# Minibinder design against archaeal ribosomal protein uS4

The target was the small ribosomal subunit protein uS4, from Archaea.

Target sequence: MGDPRRLKKKFKSPNKLWDKTRLEEELRLIGEYGLRNKREIWRHKTYLSRIRQQGREIQAAPPQMQQEAIVNLIGRLHRLGILEDGQDTIDDVLNLKINHICNRRLQTFVYRKGLARSVNQARQLIVHKHVAIDGQVVDSPSHLVRKTEENLIDFAPGSPFHDPEHPLRQDNMDLVSNQDESSQESEATDE

Starting binder sequence: DYEEFWRELREFADDLWEIIERIIREIEARDDGMDEDDREDIRADMIMFFMDYLRDIIEEYLAQ

Co-folded model of the target and the binder:
Amino acid sequence: MGDPRRLKKKFKSPNKLWDKTRLEEELRLIGEYGLRNKREIWRHKTYLSRIRQQGREIQAAPPQMQQEAIVNLIGRLHRLGILEDGQDTIDDVLNLKINHICNRRLQTFVYRKGLARSVNQARQLIVHKHVAIDGQVVDSPSHLVRKTEENLIDFAPGSPFHDPEHPLRQDNMDLVSNQDESSQESEATDE
Amino acid sequence: DYEEFWRELREFADDLWEIIERIIREIEARDDGMDEDDREDIRADMIMFFMDYLRDIIEEYLAQ
């Protein structure tokens, strides 16, 4: 038996490990989107960082290369719904925040569509394989929902919750109907 | 410095309830539909996240 595993890293500055501002920002993501751990947060931050870096590289590229690169990057972000209609510039890409990624999480959609009454319930439904996109079970709360998938999210066919008469669906429907009727009826009548 | 690191982490933990309540108020300002059960769930999730974070730090320290 050789030496036990050596220390993998030297002590870092205490500011890096406990940074109050960063930890508080991460707590906000937990509260708003129902993320559970630092790895989930870091995965989305890394993805955002890669997107923003691609935008910076396009700005630095020769002009004749920029147009195709812009179309490819922005087109991909539109298909993922990360960019809204009318956001067509590299500046729009560079202004993206972590919230724009988190808004595309399946967990967020399950909550906002009323399949779950809270982000926590949404996560439990997904992890326990009660949610499907186009009839196919997706068990990852962090799955990024594409624009074409938005209206295909429903309870999985094999789930008890697929039955509209299930008590959970009745409770969630009552909650969503009260909130949505107030907001949606107001907006619909004004429009 | 271990002592400074643990002291600063402990100070943050002592302030945890105030930080959580401030964040919840900020979320409530954006989401009119939050009720007491939602607030309690969010608070519990934030506490669990911090406890997991603290456990990871302690395990990393003990693995040295």

All structures and binding effects described here were computed; none were measured.

## 1. Ile27→Ala

With Ile27→Ala in place, the binder was predicted to match the baseline, which remained the starting design. Ile27, in the binder's first helix, had rested against target Gly31, whereas alanine made no lasting contact. The binder shifted, losing Asp45's hydrogen bond to target Asn120 but gaining packing on target Trp18 and Ser118. Those gains may have offset the losses.

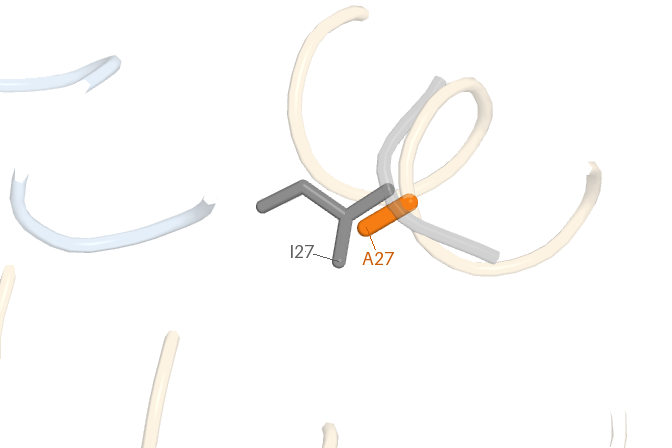
Ile27→Ala, with the old binder overlaid on the new pose, the old side chain gray, the new one orange, and no target residue (blue in these close-ups) near enough to draw. Each close-up shows one of several predicted models, with close polar atoms joined by dashes; the text follows the consensus of the predictions, so the two can differ.

## 2. Leu9→Asp

The Leu9→Asp candidate looked like a step backward in predicted binding and was dropped. Neither side chain held a steady target contact from this first-helix position. The pose moved, and binder Asp35 and Asp38 gained salt bridges to target Arg117, so the contacts did not explain the decline. Aspartate, a poor helix former, may have unsettled the binder itself.

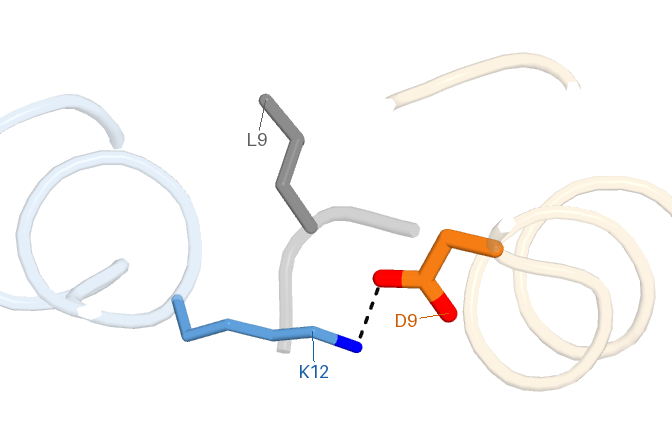
Leu9→Asp and target Lys12, with the old binder overlaid on the new pose.

## 3. Leu9→Ile

The Leu9→Ile variant was also a worse predicted binder than the baseline and was set aside. It gave no reliable pose from which to read contacts. Since isoleucine is as hydrophobic as leucine, the two results at this position suggested that leucine's shape or stronger helix preference mattered.

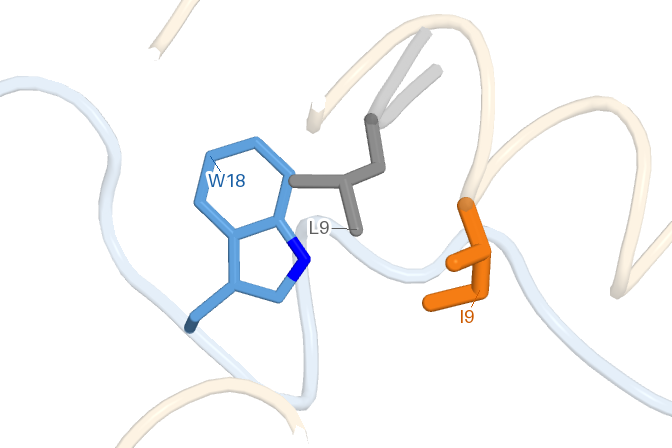
Leu9→Ile beside target Trp18.

## 4. Asp31→Asn

With Asp31→Asn in place, modelled binding stayed about level, and the baseline stood. Asp31, in the binder's loop, had hydrogen-bonded to target Tyr111; the neutral amide only grazed Tyr111 and Arg117. In the shifted pose, binder Phe12 and Ile57 reached target Trp18. Either the lost bond was worth little or the new packing compensated.

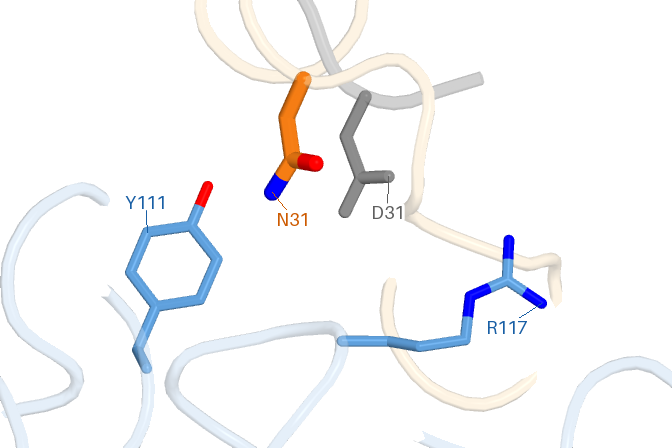
Asp31→Asn with target Tyr111 and Arg117.

## 5. Asp41→Ser

Asp41→Ser looked like a wash in the predictions and was not kept. In the binder's second helix, Asp41 had only brushed target Asn120, while the serine hydrogen-bonded to it. The binder moved, adding Ile20 packing on target Leu27 and an Asp52 salt bridge to target Lys38. However, binder Asp31 and Asp45 lost their hydrogen bonds to target Tyr111 and Asn120, so the changes apparently cancelled.

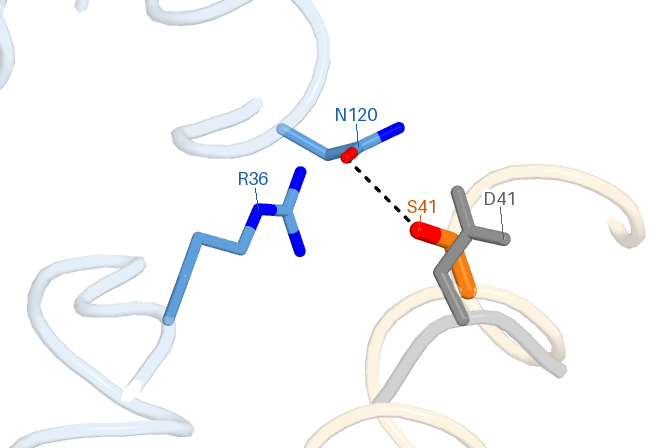
Asp41→Ser with target Arg36 and Asn120, the old binder overlaid on the new pose.

## 6. Ile27→His

The Ile27→His variant was expected to bind less well than the baseline and was discarded. Histidine still lay against target Gly31, and the binder gained packing on target Trp18 and Leu27, but the hydrogen bonds to target Tyr111 and Asn120 disappeared. Given that alanine had been tolerated, a bulky, polar ring was probably a poor fit here.

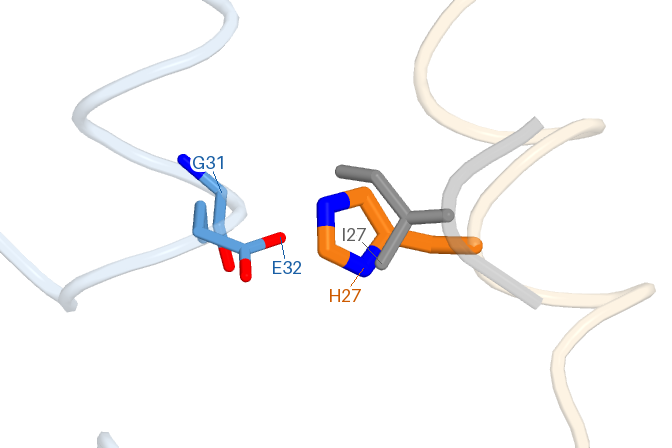
Ile27→His with target Gly31 and Glu32, the old binder overlaid on the new pose.

## 7. Gly33→Ile

With Gly33→Ile in place, the binder was predicted to fall far short of the baseline, which was retained. Gly33 sat in the binder's loop without a stable target contact, and the candidate could not be placed with confidence. Glycine allows backbone angles that isoleucine resists, so the replacement may have distorted the connection between the helices.

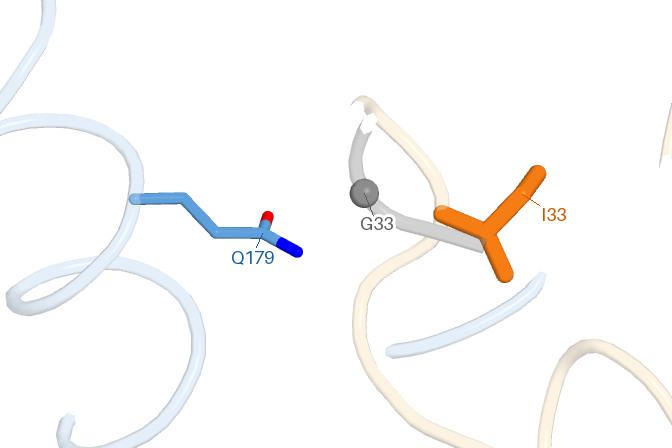
Gly33→Ile and target Gln179, with the variant overlaid on the earlier pose.

## 8. Ile42→Tyr

Ile42→Tyr was a setback for computed binding and went no further. Ile42, in the binder's second helix, had packed against target Gly31, and the tyrosine version had no dependable pose. Packing against a glycine brings a side chain close to the target's backbone, which may have left too little room for an aromatic ring.

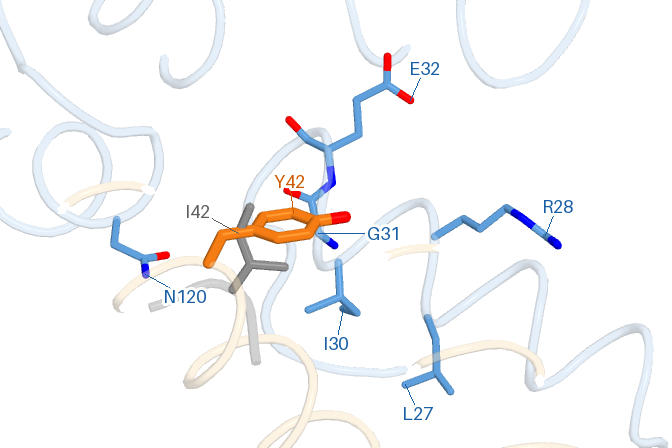
Ile42→Tyr among target Leu27, Ile30, Gly31 and Asn120, with the variant overlaid on the earlier pose.

## 9. Phe12→Arg

The Phe12→Arg variant was a poorer predicted binder, leaving the baseline unchanged. From the binder's first helix, Phe12 had lain against target Lys20 and Leu23; with arginine, the placement became uncertain. Exchanging a nonpolar ring for a positive charge near a lysine plausibly cost packing and added repulsion.

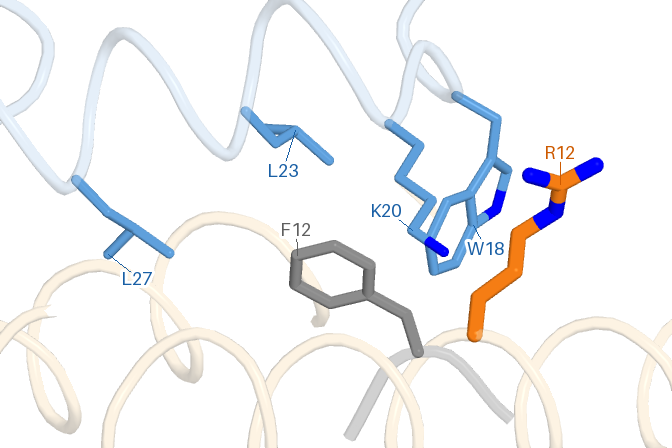
Phe12→Arg with target Trp18, Lys20, Leu23 and Leu27.

## 10. Ile27→Asn

With Ile27→Asn in place, the binder appeared in the predictions to underperform the baseline, and isoleucine stayed. No trustworthy pose emerged, so the fate of the contact with target Gly31 was unclear. Alongside the alanine and histidine results, this suggested that the position tolerated a smaller nonpolar side chain more readily than a polar one.

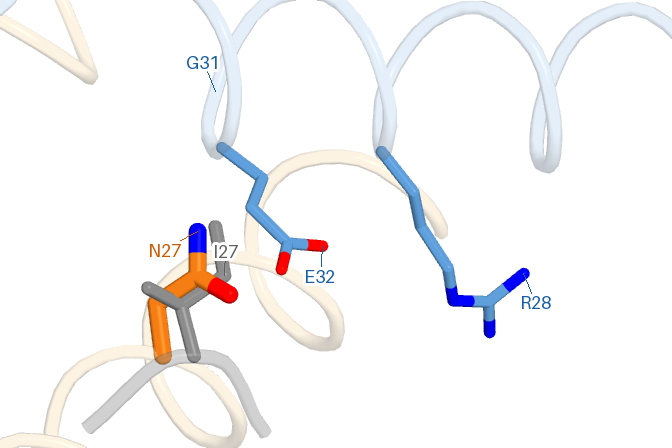
Ile27→Asn near target Arg28, Gly31 and Glu32, with the variant overlaid on the earlier pose.

## 11. Phe49→Val

Phe49→Val looked like an improvement in predicted binding and became the baseline. Phe49, in the binder's second helix, had touched target Leu23, Glu26, Leu27, Ile30, Asn37, Lys38 and Ile41; valine kept only Ile30 and Asn37.

The binder settled differently, bringing Leu9 and Phe12 onto target Trp18 and Ile20 onto target Leu27. It gave up Asp45's hydrogen bond to target Asn120 and Tyr61's packing on target Phe11. The large ring may have hindered a better overall fit despite its many neighbors, although similar new contacts had appeared in earlier candidates without benefit.

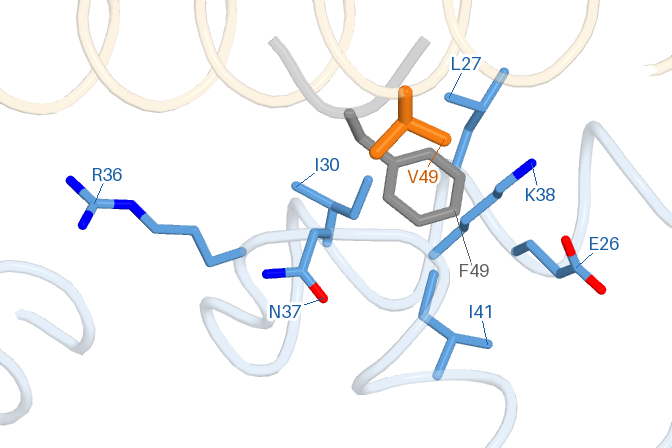
Phe49→Val with target Glu26, Leu27, Ile30, Asn37, Lys38 and Ile41.

## 12. Leu16→Met

The Leu16→Met variant was a better predicted binder than the baseline and was carried forward with Val49. Leu16, in the binder's first helix, had packed on target Leu23; the longer, more flexible methionine kept that contact and also reached Lys20. Elsewhere, binder Asp52 formed a salt bridge with target Lys38, and binder Tyr53 packed on target Leu17 and hydrogen-bonded to Trp42. Methionine probably filled its space better, helping both helices to seat.

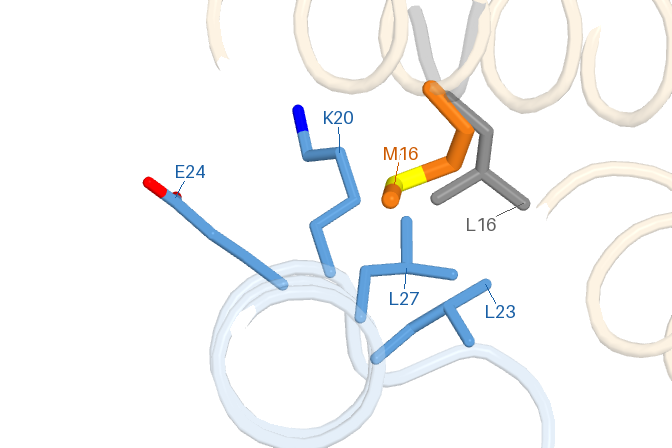
Leu16→Met with target Lys20, Leu23, Glu24 and Leu27.

## 13. Ile42→Thr

With Ile42→Thr in place, the binder was predicted to outbind the baseline, and the replacement joined Val49 and Met16. By this stage, binder Ile42 lay against target Asn120, and threonine turned that contact into a hydrogen bond. Binder Phe5 and Tyr61 also gained packing on target Phe11, while Tyr53 left target Leu17. Threonine retains isoleucine's branched shape while offering a hydroxyl to the asparagine, and its compactness may explain why it helped where tyrosine had not.

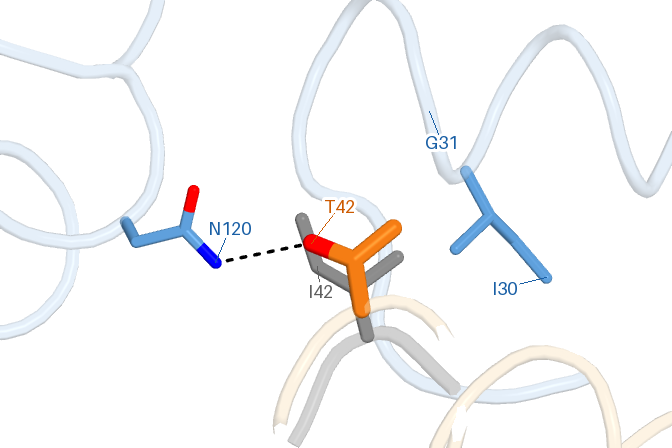
Ile42→Thr with target Ile30, Gly31 and Asn120.

## 14. Phe12→Ser

Phe12→Ser set modelled binding back and was not adopted. Binder Phe12 had been packing on target Trp18, Lys20 and Leu23, whereas serine merely skimmed Pro14, Asn15 and Trp18. Binder Phe5 and Glu8 also lost Trp18, and binder Asp15 lost Lys20. New contacts, including binder Met16 on Trp18, did not make up the difference. As with arginine, removing the large nonpolar surface was the likely cost.

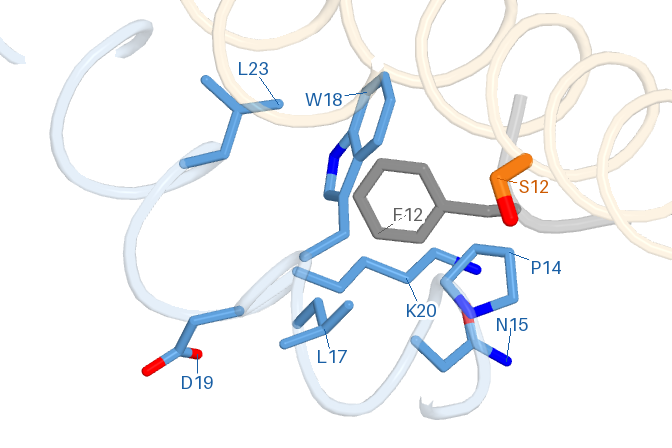
Phe12→Ser with target Pro14, Asn15, Trp18, Lys20 and Leu23.

## 15. Asp38→Glu

The Asp38→Glu variant was computed to bind about as well as the baseline, so aspartate remained. At this second-helix position, both acids formed a salt bridge with target Arg117, hydrogen-bonded to Ser118, and met Asn120 through packing and a backbone hydrogen bond. The site evidently accommodated either length. Binder Phe5 and Tyr61 lost target Phe11 at no clear cost, hinting that this patch was secondary.

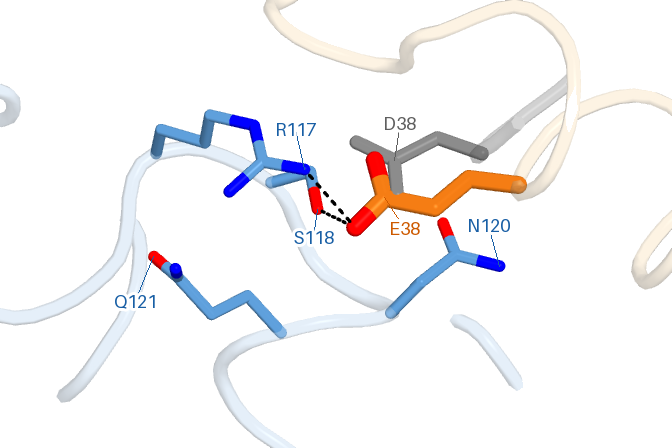
Asp38→Glu with target Arg117, Ser118, Asn120 and Gln121.

## 16. Val49→Ala

With Val49→Ala in place, predicted binding fell far below the baseline, and valine was kept. Binder Val49 had packed on target Ile30 and Asn37, but alanine scarcely reached Ile30. The pose shifted, costing the binder its Asp38 backbone hydrogen bond to target Asn120, Ile57's contact with target Leu17 and Phe5's with target Phe11. Gains at target Tyr111 and Leu23 did not compensate. The position seemed to need intermediate bulk, with phenylalanine too large and alanine too small.

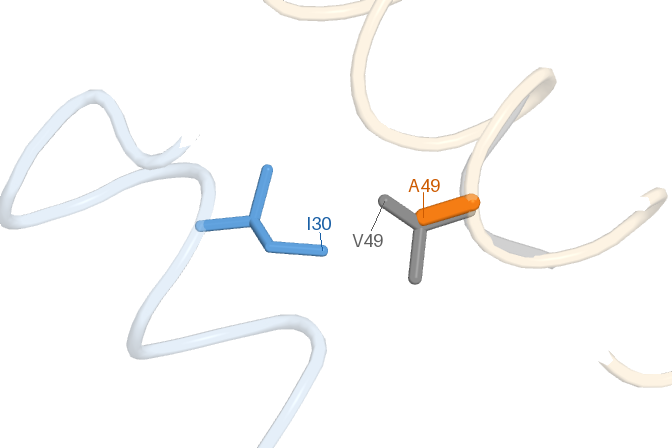
Val49→Ala and target Ile30, with the old binder overlaid on the new pose.

## 17. Asp35→Ala

Asp35→Ala looked like a step backward for predicted binding and was left out. Asp35, in the binder's loop, had formed a salt bridge with target Arg117, which alanine hardly contacted. Binder Asp38 also lost its packing on target Asn120. The negative charge probably helped hold the loop and the start of the second helix against the target.

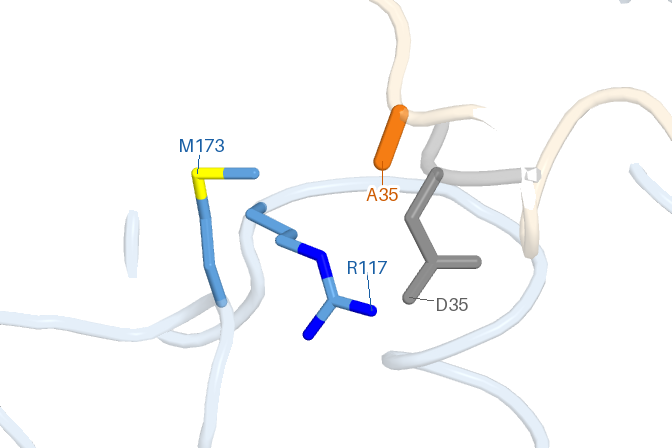
Asp35→Ala with target Arg117 and Met173.

## What the predictions favored for uS4

The best design combined Phe49→Val + Leu16→Met + Ile42→Thr. It was predicted to bind far better than the starting design, with a confidently modelled interface.

Final binder sequence: DYEEFWRELREFADDMWEIIERIIREIEARDDGMDEDDREDTRADMIMVFMDYLRDIIEEYLAQ

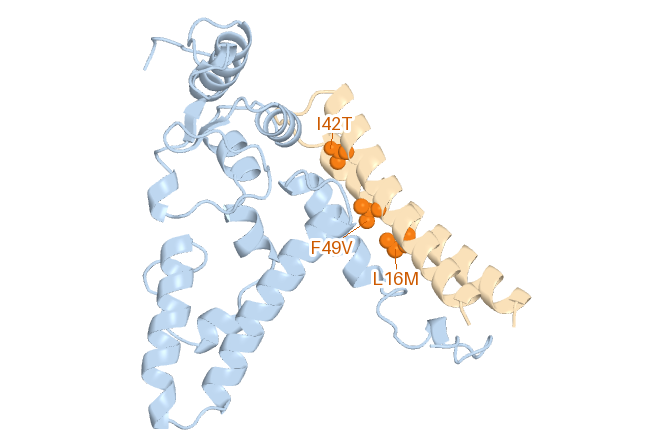
The whole final complex, with the target pale blue, the binder pale orange and the side chains that differ from the start as orange spheres.

The predictions favored a well-fitted nonpolar face over target Trp18, Lys20, Leu23, Leu27 and Ile30. On the binder, that meant a large hydrophobic residue at 12, methionine at 16 and a medium-sized one, valine, at 49. Binder Leu9, Ile20, Ile23, Met46 and Ile57 completed this face, though of these only Leu9 was varied.

Around target Arg117, Ser118 and Asn120, the predictions favored polar partners: an acid at binder position 35, either acid at 38, and a compact hydrogen-bonding threonine at 42. The final model also paired binder Asp15, Glu26 and Asp45 with target Lys20, Arg28 and Arg36, respectively, binder Asp52 and Asp56 with target Lys38, and binder Arg22 with target Glu24. Those pairs were not tested directly.

The binder replacements to avoid were polar or charged residues at 12, histidine or asparagine at 27, tyrosine at 42, and alanine at 35 or especially 49. The predictions also favored keeping Leu9 and the loop's Gly33, whose replacements hurt even when the original residue had no steady contact with the target.